# A nanobody on a FERM domain-containing protein: questions and answers at the interface

## The target site and the starting nanobody

What stands out on this target? A phenylalanine on a strand, open to a binder, with a pair of arginines close by. The target is a FERM domain-containing protein, or one domain of it, and the binder is a nanobody. All structures and outcomes here are computed, not measured: each verdict on binding is a prediction that rests on a score for a modelled interface.

Target sequence: MTRTETLRVQRYLREKFGNEDFNVKERRPSDGTAEVLLDDEFIGVVYRDEDDGEVSFAFHMTILDMDLPSTS

Starting nanobody: EVQLVESGGGVVQPGGSLRLSCAASGSTISNSLMAWYRQAPGKQRELVALIFPDGFIKSADSVKGRFTISRVNAKDTVYLQMNSLRPEDTALYYCYMFAFLRGRAEDYWGQGTLVTVSS

The predicted pose of the binder on its target:
Amino acid sequence: MTRTETLRVQRYLREKFGNEDFNVKERRPSDGTAEVLLDDEFIGVVYRDEDDGEVSFAFHMTILDMDLPSTS
Amino acid sequence: EVQLVESGGGVVQPGGSLRLSCAASGSTISNSLMAWYRQAPGKQRELVALIFPDGFIKSADSVKGRFTISRVNAKDTVYLQMNSLRPEDTALYYCYMFAFLRGRAEDYWGQGTLVTVSS
Repeated sequence: MTRTETLRVQRYLREKFGNEDFNVKERRPSDGTAEVLLDDEFIGVVYRDEDDGEVSFAFHMTILDMDLPSTS
Repeated sequence: EVQLVESGGGVVQPGGSLRLSCAASGSTISNSLMAWYRQAPGKQRELVALIFPDGFIKSADSVKGRFTISRVNAKDTVYLQMNSLRPEDTALYYCYMFAFLRGRAEDYWGQGTLVTVSS
């Protein structure tokens, strides 16, 4: 992902979730991915997808079982 | 220590097929983005295909319809099925793991397996 794309995705996430602590960091522009951090913690990956000339950005968040609240 | 070991490379004729395997040790792959990269002589390393923990796949345009990445989490193994091989697919193929950890992520590289496509 380019720097411009990462900044635009960052702004979108901050506005959509109402949270200025979202940061999107470039990894490798050639692989089309970037890291998403919340409050300096890694929470997922965003990647650029292009299908039939249409560009989209997918956010993949992995939630670890150990981070889930207990159930009764 | 996390290690990635690729296998399945070799010499094949144009139009042929190969299946690459990557076995991970020292960690499970269930919470990891897995990928294959390749590097041809004199060229930069490029992404071939990636697969997310939920099975979502993205492939480079140059290999779409010919190469398929897959994963079997129970075996901690990732595969690359390469069909309709062309001479331009000749490269050293690297397994890549981006492990999702609590609050961080770490990347690991294999040593590579050579694929040669020649008549």

Residues are numbered sequentially along each chain, not by an antibody scheme. The phenylalanine is the target's Phe42, and the arginines are its Arg27 and Arg28. Val45, Tyr47, His60 and Thr62 extend the surface on the strands and the loop beside them, while Asp31 and Asp67 add negative charge.

The starting nanobody is the first baseline. Each mutant is compared with the current baseline and replaces it only if it is predicted to bind better.

## The aromatic side chains of CDR2 and CDR3

Q: Does proline in place of Phe56 weaken binding?

A: No, predicted binding looks unaffected, and the baseline stays. Phe56 is in the binder's CDR2 and lies against the target's Tyr47. Proline makes no lasting contact there. Elsewhere, the binder's Asp54 gains a hydrogen bond to His60, while Phe98 loses its packing on Arg27. The contact with Tyr47 probably contributes little by itself.

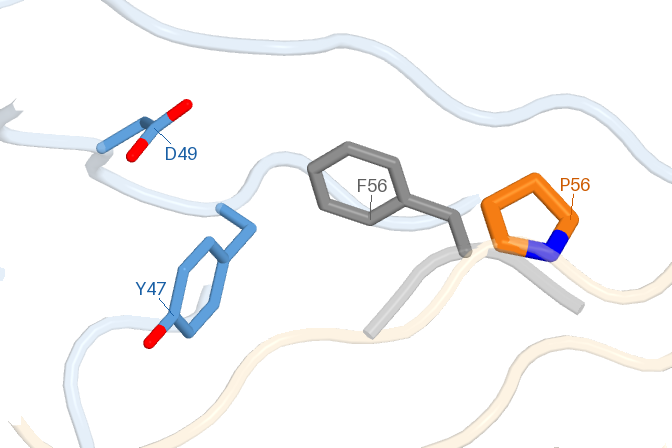
Close-up of proline in place of the binder's Phe56, with the target's Tyr47 and Asp49; the old side chain is gray, the new one orange and the target's residues blue. Only one of the repeated predictions is pictured each time, with dashes for its possible hydrogen bonds; the description keeps to bonds found in a majority of the models.

Q: When comparing with the baseline, could you kindly tell me if the mutant with leucine in place of Tyr96 and tyrosine in place of Phe100 has improved binding to the target?

A: No, predicted binding is on a par, so the baseline stays. Both residues are in CDR3. Tyr96 hydrogen-bonds to the target's Arg27, and leucine hardly reaches it. Phe100 packs on Phe42, Val45 and Thr62; tyrosine keeps Phe42, adds Leu64 and hydrogen-bonds to Asp67. Asp54 also gains a hydrogen bond to His60, but Lys58 loses its packing on Asp49 and Phe98 its packing on Val45. Gains and losses may cancel, and the two substitutions cannot be judged separately.

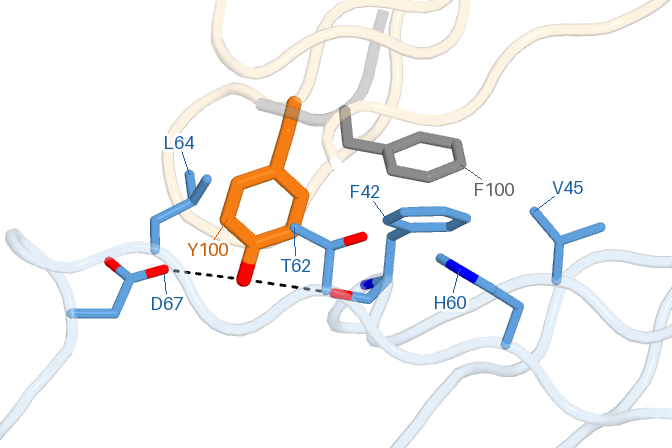
Close-up of tyrosine in place of the binder's Phe100, with the target's Phe42, Val45, His60, Thr62, Leu64 and Asp67.

Q: How would binding to the target shift if the binder took on arginine in place of Phe100?

A: It would likely weaken, according to the prediction, and the baseline stays. Phe100 covers the target's Phe42, Val45 and Thr62. With arginine, the model is too uncertain to say what the new side chain touches. A likely reason is that a charged side chain is a poor match for the nonpolar surface of Phe42 and Val45.

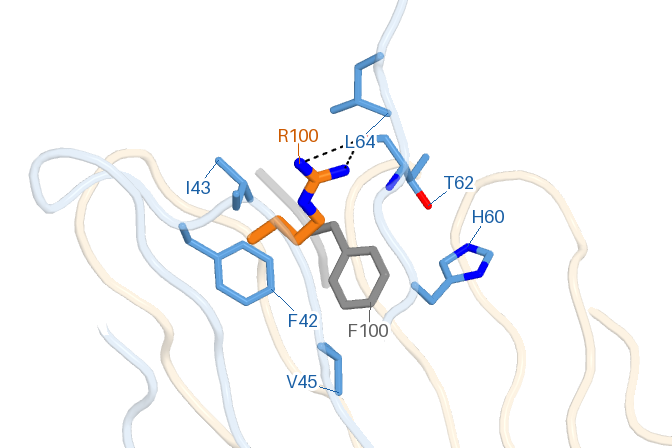
Close-up of arginine in place of the binder's Phe100, with the target's Phe42, Ile43, Val45, His60, Thr62 and Leu64.

Q: Does glutamate in place of Phe52 weaken binding?

A: Yes, it is predicted to, and the baseline stays. Phe52, in CDR2, rests on the target's Val45, Tyr47 and His60. The glutamate mutant has no reliable modelled placement, so its contacts cannot be read. Glutamate is charged and lacks the ring's nonpolar surface, which probably suits Val45 and Tyr47 badly.

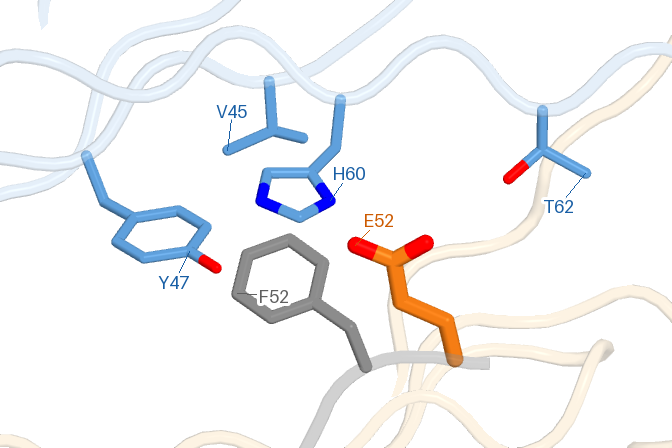
Close-up of glutamate in place of the binder's Phe52, with the target's Val45, Tyr47, His60 and Thr62.

Q: When comparing with the baseline, could you kindly tell me if the mutant with isoleucine in place of Phe56 has improved binding to the target?

A: No, predicted binding is on a par, and the baseline stays. The ring of Phe56 packs on the target's Tyr47, whereas isoleucine holds no stable contact with the target. As with proline here, losing the ring costs nothing noticeable, which suggests that this edge of CDR2 is tolerant.

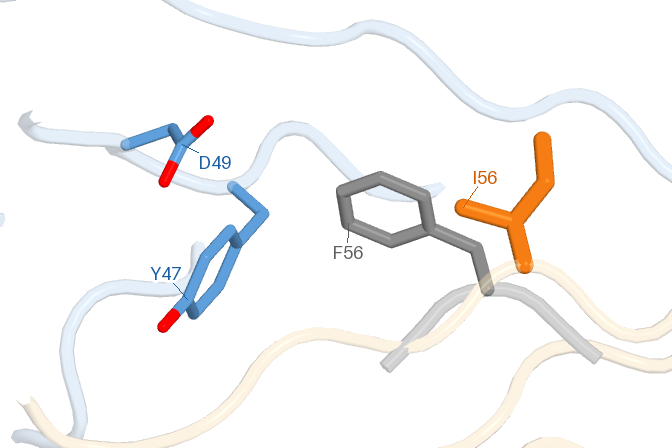
Close-up of isoleucine in place of the binder's Phe56, with the target's Tyr47 and Asp49.

Q: How would binding to the target shift if the binder took on aspartate in place of Phe98?

A: It would likely weaken, by the same kind of prediction, and the baseline stays. Phe98, in CDR3, packs on the target's Arg27, Glu35, Phe42 and Val45. The aspartate mutant gives no dependable picture of its contacts. Arg27 might welcome a negative charge, but aspartate is small and polar, and probably cannot replace the ring's cover over Phe42 and Val45.

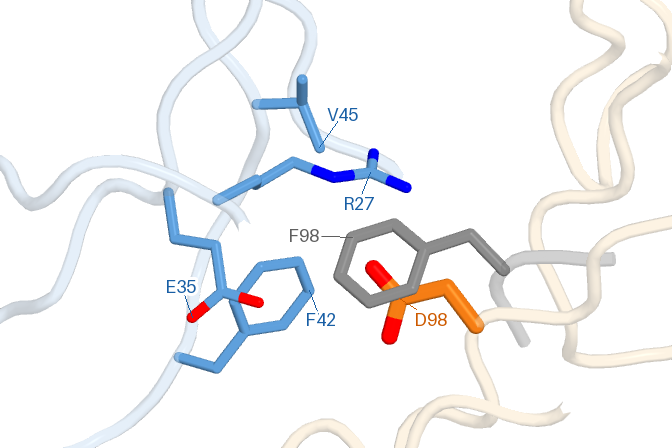
Close-up of aspartate in place of the binder's Phe98, with the target's Arg27, Glu35, Phe42 and Val45.

## Around Phe42 and the arginine pair

Q: Does serine in place of Ala105 weaken binding?

A: No, predicted binding looks unaffected, and the baseline stays. Ala105, in CDR3, packs on the target's Phe42. Serine, nearly as small, keeps that contact and adds a hydrogen bond to Glu35, while the binder's Trp109 gains packing on Pro29. The contacts do not explain why these additions bring no predicted benefit.

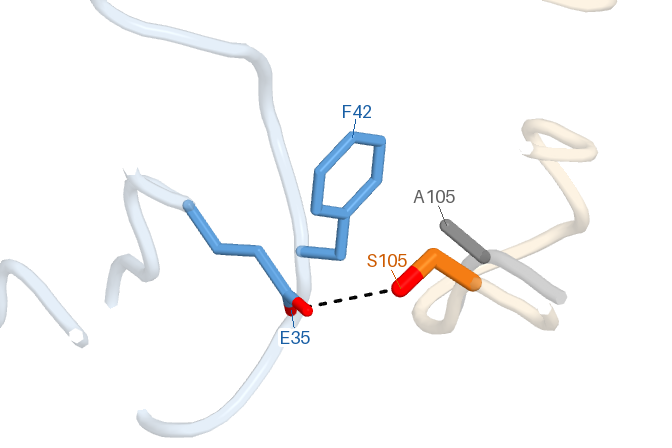
Close-up of serine in place of the binder's Ala105, with the target's Glu35 and Phe42.

Q: When comparing with the baseline, could you kindly tell me if the mutant with aspartate in place of Tyr96 has improved binding to the target?

A: Yes, binding is predicted to improve, and this mutant becomes the new baseline. Tyr96 offers the target's Arg27 one hydrogen bond. Aspartate forms salt bridges with both Arg27 and Arg28, and the binder's Tyr37 gains a hydrogen bond to Arg28. The likely reason is charge: a negative side chain suits two neighboring positive ones.

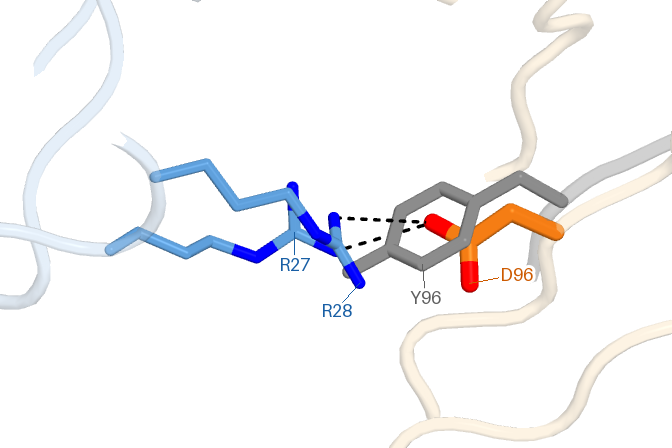
Close-up of aspartate in place of the binder's Tyr96, with the target's Arg27 and Arg28.

## CDR2 and CDR1 beside Tyr47, His60 and Asp31

Q: How would binding to the target shift if the binder took on isoleucine in place of Phe52 together with asparagine in place of Asp54?

A: It would probably strengthen, the prediction says, and the pair is carried into the new baseline. In the previous baseline, Phe52 packs on the target's Val45 and His60, and Asp54 only grazes His60. Isoleucine packs on Tyr47 and His60, and asparagine hydrogen-bonds to Tyr47. Asn31 also gains packing on Thr62, and Phe56 on Asp49. There are losses too: Lys58 gives up its salt bridge with Asp49 and its packing on Tyr47, and Phe98 its packing on Val45. The new contacts with Tyr47 may outweigh these, but neither substitution can claim the credit alone.

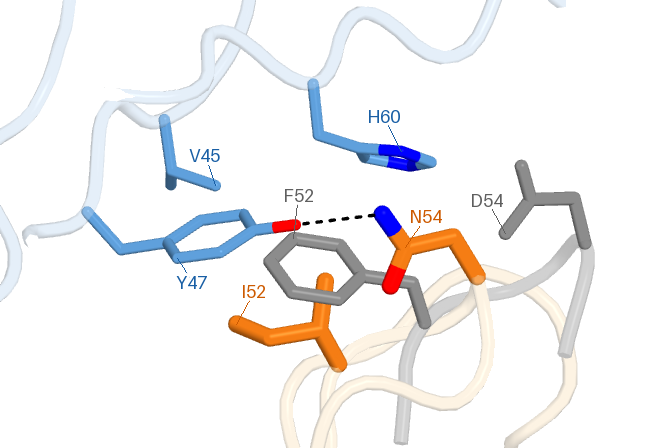
Close-up of isoleucine in place of the binder's Phe52 and asparagine in place of Asp54, with the target's Val45, Tyr47 and His60.

Q: Does arginine in place of Lys58 weaken binding?

A: No, predicted binding looks unaffected, and the baseline stays. In this baseline the side chain of Lys58, in CDR2, packs on the target's Asp31 and hydrogen-bonds to its backbone. Arginine keeps that hydrogen bond and adds one to the backbone of Arg48, though the packing on Asp31 goes. Tyr37 gains packing on Arg28. The two side chains carry the same positive charge, which may be why they appear interchangeable.

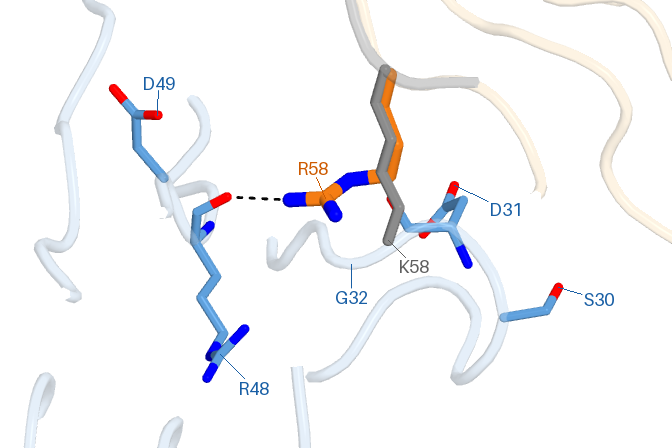
Close-up of arginine in place of the binder's Lys58, with the target's Ser30, Asp31, Gly32, Arg48 and Asp49.

Q: When comparing with the baseline, could you kindly tell me if the mutant with phenylalanine in place of Leu33 has improved binding to the target?

A: No, binding is predicted to decline, and the baseline stays. Leu33, in CDR1, only brushes the target's Arg27 and Thr33. Phenylalanine packs on Thr33, Val45, Tyr47 and His60. Phe98 also gains Val45, and Phe100 gains His60 and Thr62, while Ile52 loses His60. The contact changes, mostly gains, do not account for the decline; the larger ring may crowd its neighbors.

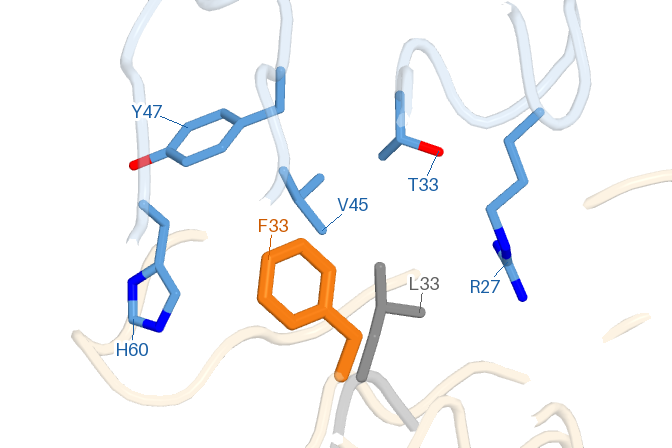
Close-up of phenylalanine in place of the binder's Leu33, with the target's Arg27, Thr33, Val45, Tyr47 and His60.

## CDR3 from Phe42 to Asp67, and Lys58 beside Asp31

Q: How would binding to the target shift if the binder took on tryptophan in place of Phe98 together with phenylalanine in place of Ala105?

A: It would likely weaken, and by a large margin in the prediction, so the baseline stays. Phe98 packs on the target's Arg27, Glu35 and Phe42, and Ala105 also packs on Phe42. The model gives no trustworthy position for either new side chain. Both are larger than what they replace, so there may be too little room around Phe42. Which one does more harm is unknown.

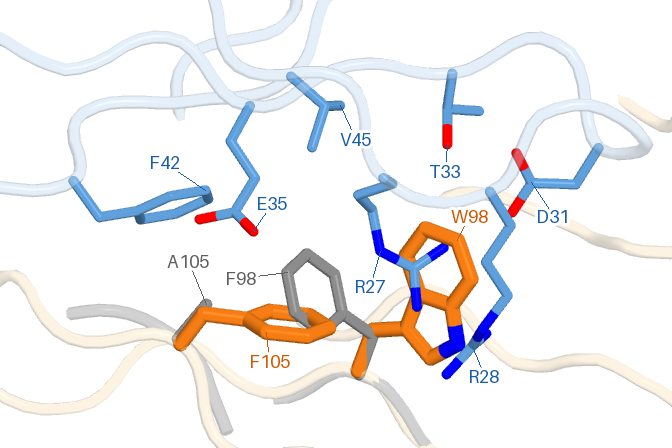
Close-up of tryptophan in place of the binder's Phe98 and phenylalanine in place of Ala105, laid onto the earlier design's pose, with the target's Arg27, Arg28, Asp31, Thr33, Glu35, Phe42 and Val45.

Q: Does threonine in place of Arg102 weaken binding?

A: No, it is predicted to strengthen it, and this mutant becomes the new baseline. Arg102, in CDR3, forms a salt bridge with the target's Asp67 and packs on Asp67 and Met66. Threonine gives up the salt bridge and Met66, but hydrogen-bonds to Asp67 and packs on it. Phe100 also gains packing on His60. The contacts do not fully explain the gain, since a lost charge pair might be expected to cost something; perhaps a small polar side chain is enough here.

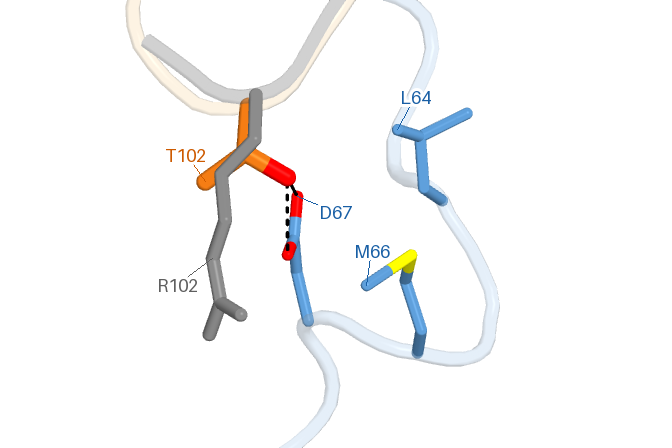
Close-up of threonine in place of the binder's Arg102, with the target's Leu64, Met66 and Asp67.

Q: When comparing with the baseline, could you kindly tell me if the mutant with tyrosine in place of Asp96 and isoleucine in place of Thr102 has improved binding to the target?

A: No, binding is predicted to decline sharply, and the baseline stays. Asp96 has salt bridges with the target's Arg27 and Arg28; tyrosine packs on and hydrogen-bonds to Arg27 alone. Thr102 serves Asp67, whereas isoleucine packs on Ile43 and Met61. Leu101 gains packing on Leu64, and the backbone of Gly103 gains a hydrogen bond to Glu41. Against that, Ile52 loses His60 and Asp107 loses its salt bridge with Arg27. Lost charge pairing and polar contact probably matter, but the shares of the two substitutions cannot be separated.

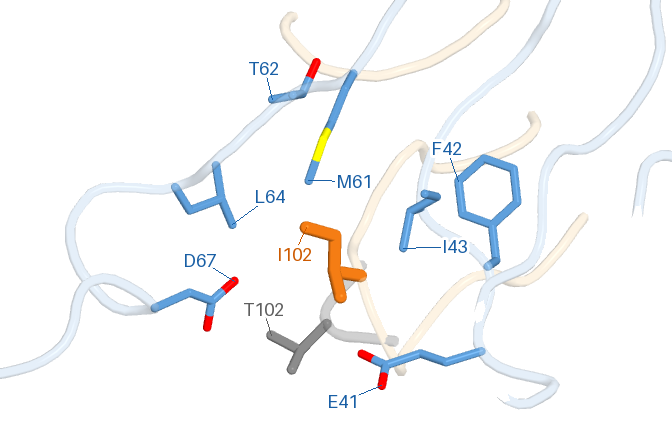
Close-up of isoleucine in place of the binder's Thr102, with the target's Glu41, Phe42, Ile43, Met61, Thr62, Leu64 and Asp67.

Q: How would binding to the target shift if the binder, now with Thr102, took on arginine in place of Lys58?

A: It would probably not shift, on the model's evidence, and the baseline stays. The side chain of Lys58 hydrogen-bonds to the backbone of the target's Asp31 and packs on that residue. Arginine keeps the hydrogen bond and packs on Gly32 instead. The shared positive charge again offers a plausible reason for the even result.

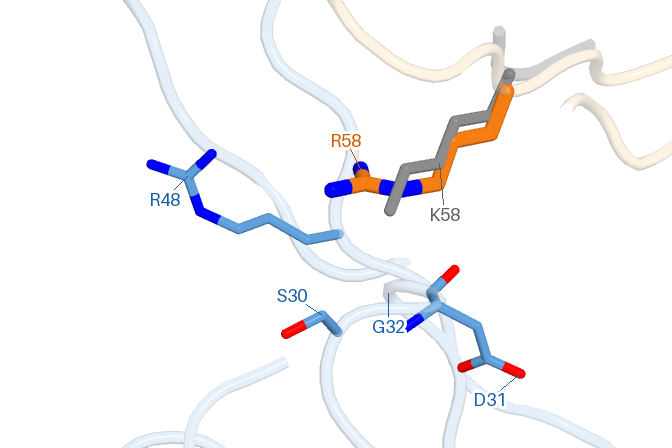
Close-up of arginine in place of the binder's Lys58, with the target's Ser30, Asp31, Gly32 and Arg48.

Q: Does isoleucine in place of Phe98 weaken binding?

A: Yes, it is predicted to, and the baseline stays. Phe98 packs on the target's Arg27, Glu35 and Phe42, but isoleucine keeps only Arg27. Asp96 also loses its salt bridge with Arg27. Isoleucine is nonpolar but smaller and not aromatic, so it probably covers too little of this surface.

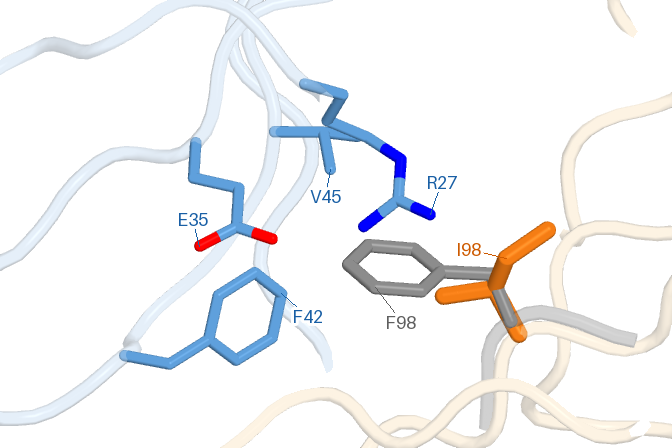
Close-up of isoleucine in place of the binder's Phe98, with the target's Arg27, Glu35, Phe42 and Val45.

The best design overall is therefore the baseline with Ile52, Asn54, Asp96 and Thr102. It is predicted to bind far better than the starting nanobody, although confidence in its modelled interface is only moderate.

Final nanobody: EVQLVESGGGVVQPGGSLRLSCAASGSTISNSLMAWYRQAPGKQRELVALIIPNGFIKSADSVKGRFTISRVNAKDTVYLQMNSLRPEDTALYYCDMFAFLTGRAEDYWGQGTLVTVSS

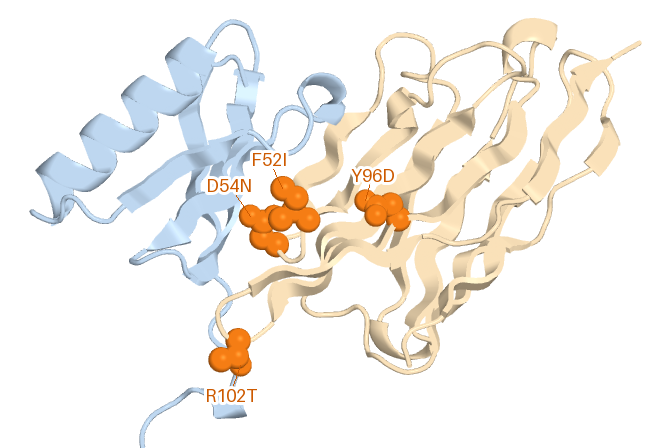
The whole final complex, with the target in pale blue, the binder in pale orange and the side chains that differ from the start as orange spheres.

## What this target wants from a binder

Q: Which binder positions carry the interface, and what do they need?

A: The predictions favor phenylalanine at position 98, against the target's Arg27, Glu35 and Phe42. Aspartate and isoleucine both do worse there, and tryptophan fails in company with a larger residue at 105. Position 100 favors an aromatic side chain over Phe42 and its neighbors: arginine is predicted to hurt, while tyrosine holds level alongside a second change.

Position 96 favors a negative charge facing Arg27 and Arg28. Position 102 favors threonine beside Asp67 over arginine; isoleucine appears only in a much weaker pair, so its own effect is unclear. In CDR2, isoleucine at 52 with asparagine at 54 is favored near Tyr47 and His60, as a pair.

Q: Where is there freedom, and what is best avoided?

A: Position 56 tolerates proline or isoleucine, and position 58 accepts lysine or arginine near Asp31. Position 105 takes alanine or serine equally well. The predictions advise against charge at 52 or 100, against aspartate at 98, and against phenylalanine at 33. They also caution against adding bulk at 98 and 105 together. Whether any of these nanobodies really binds remains unknown until it is tested.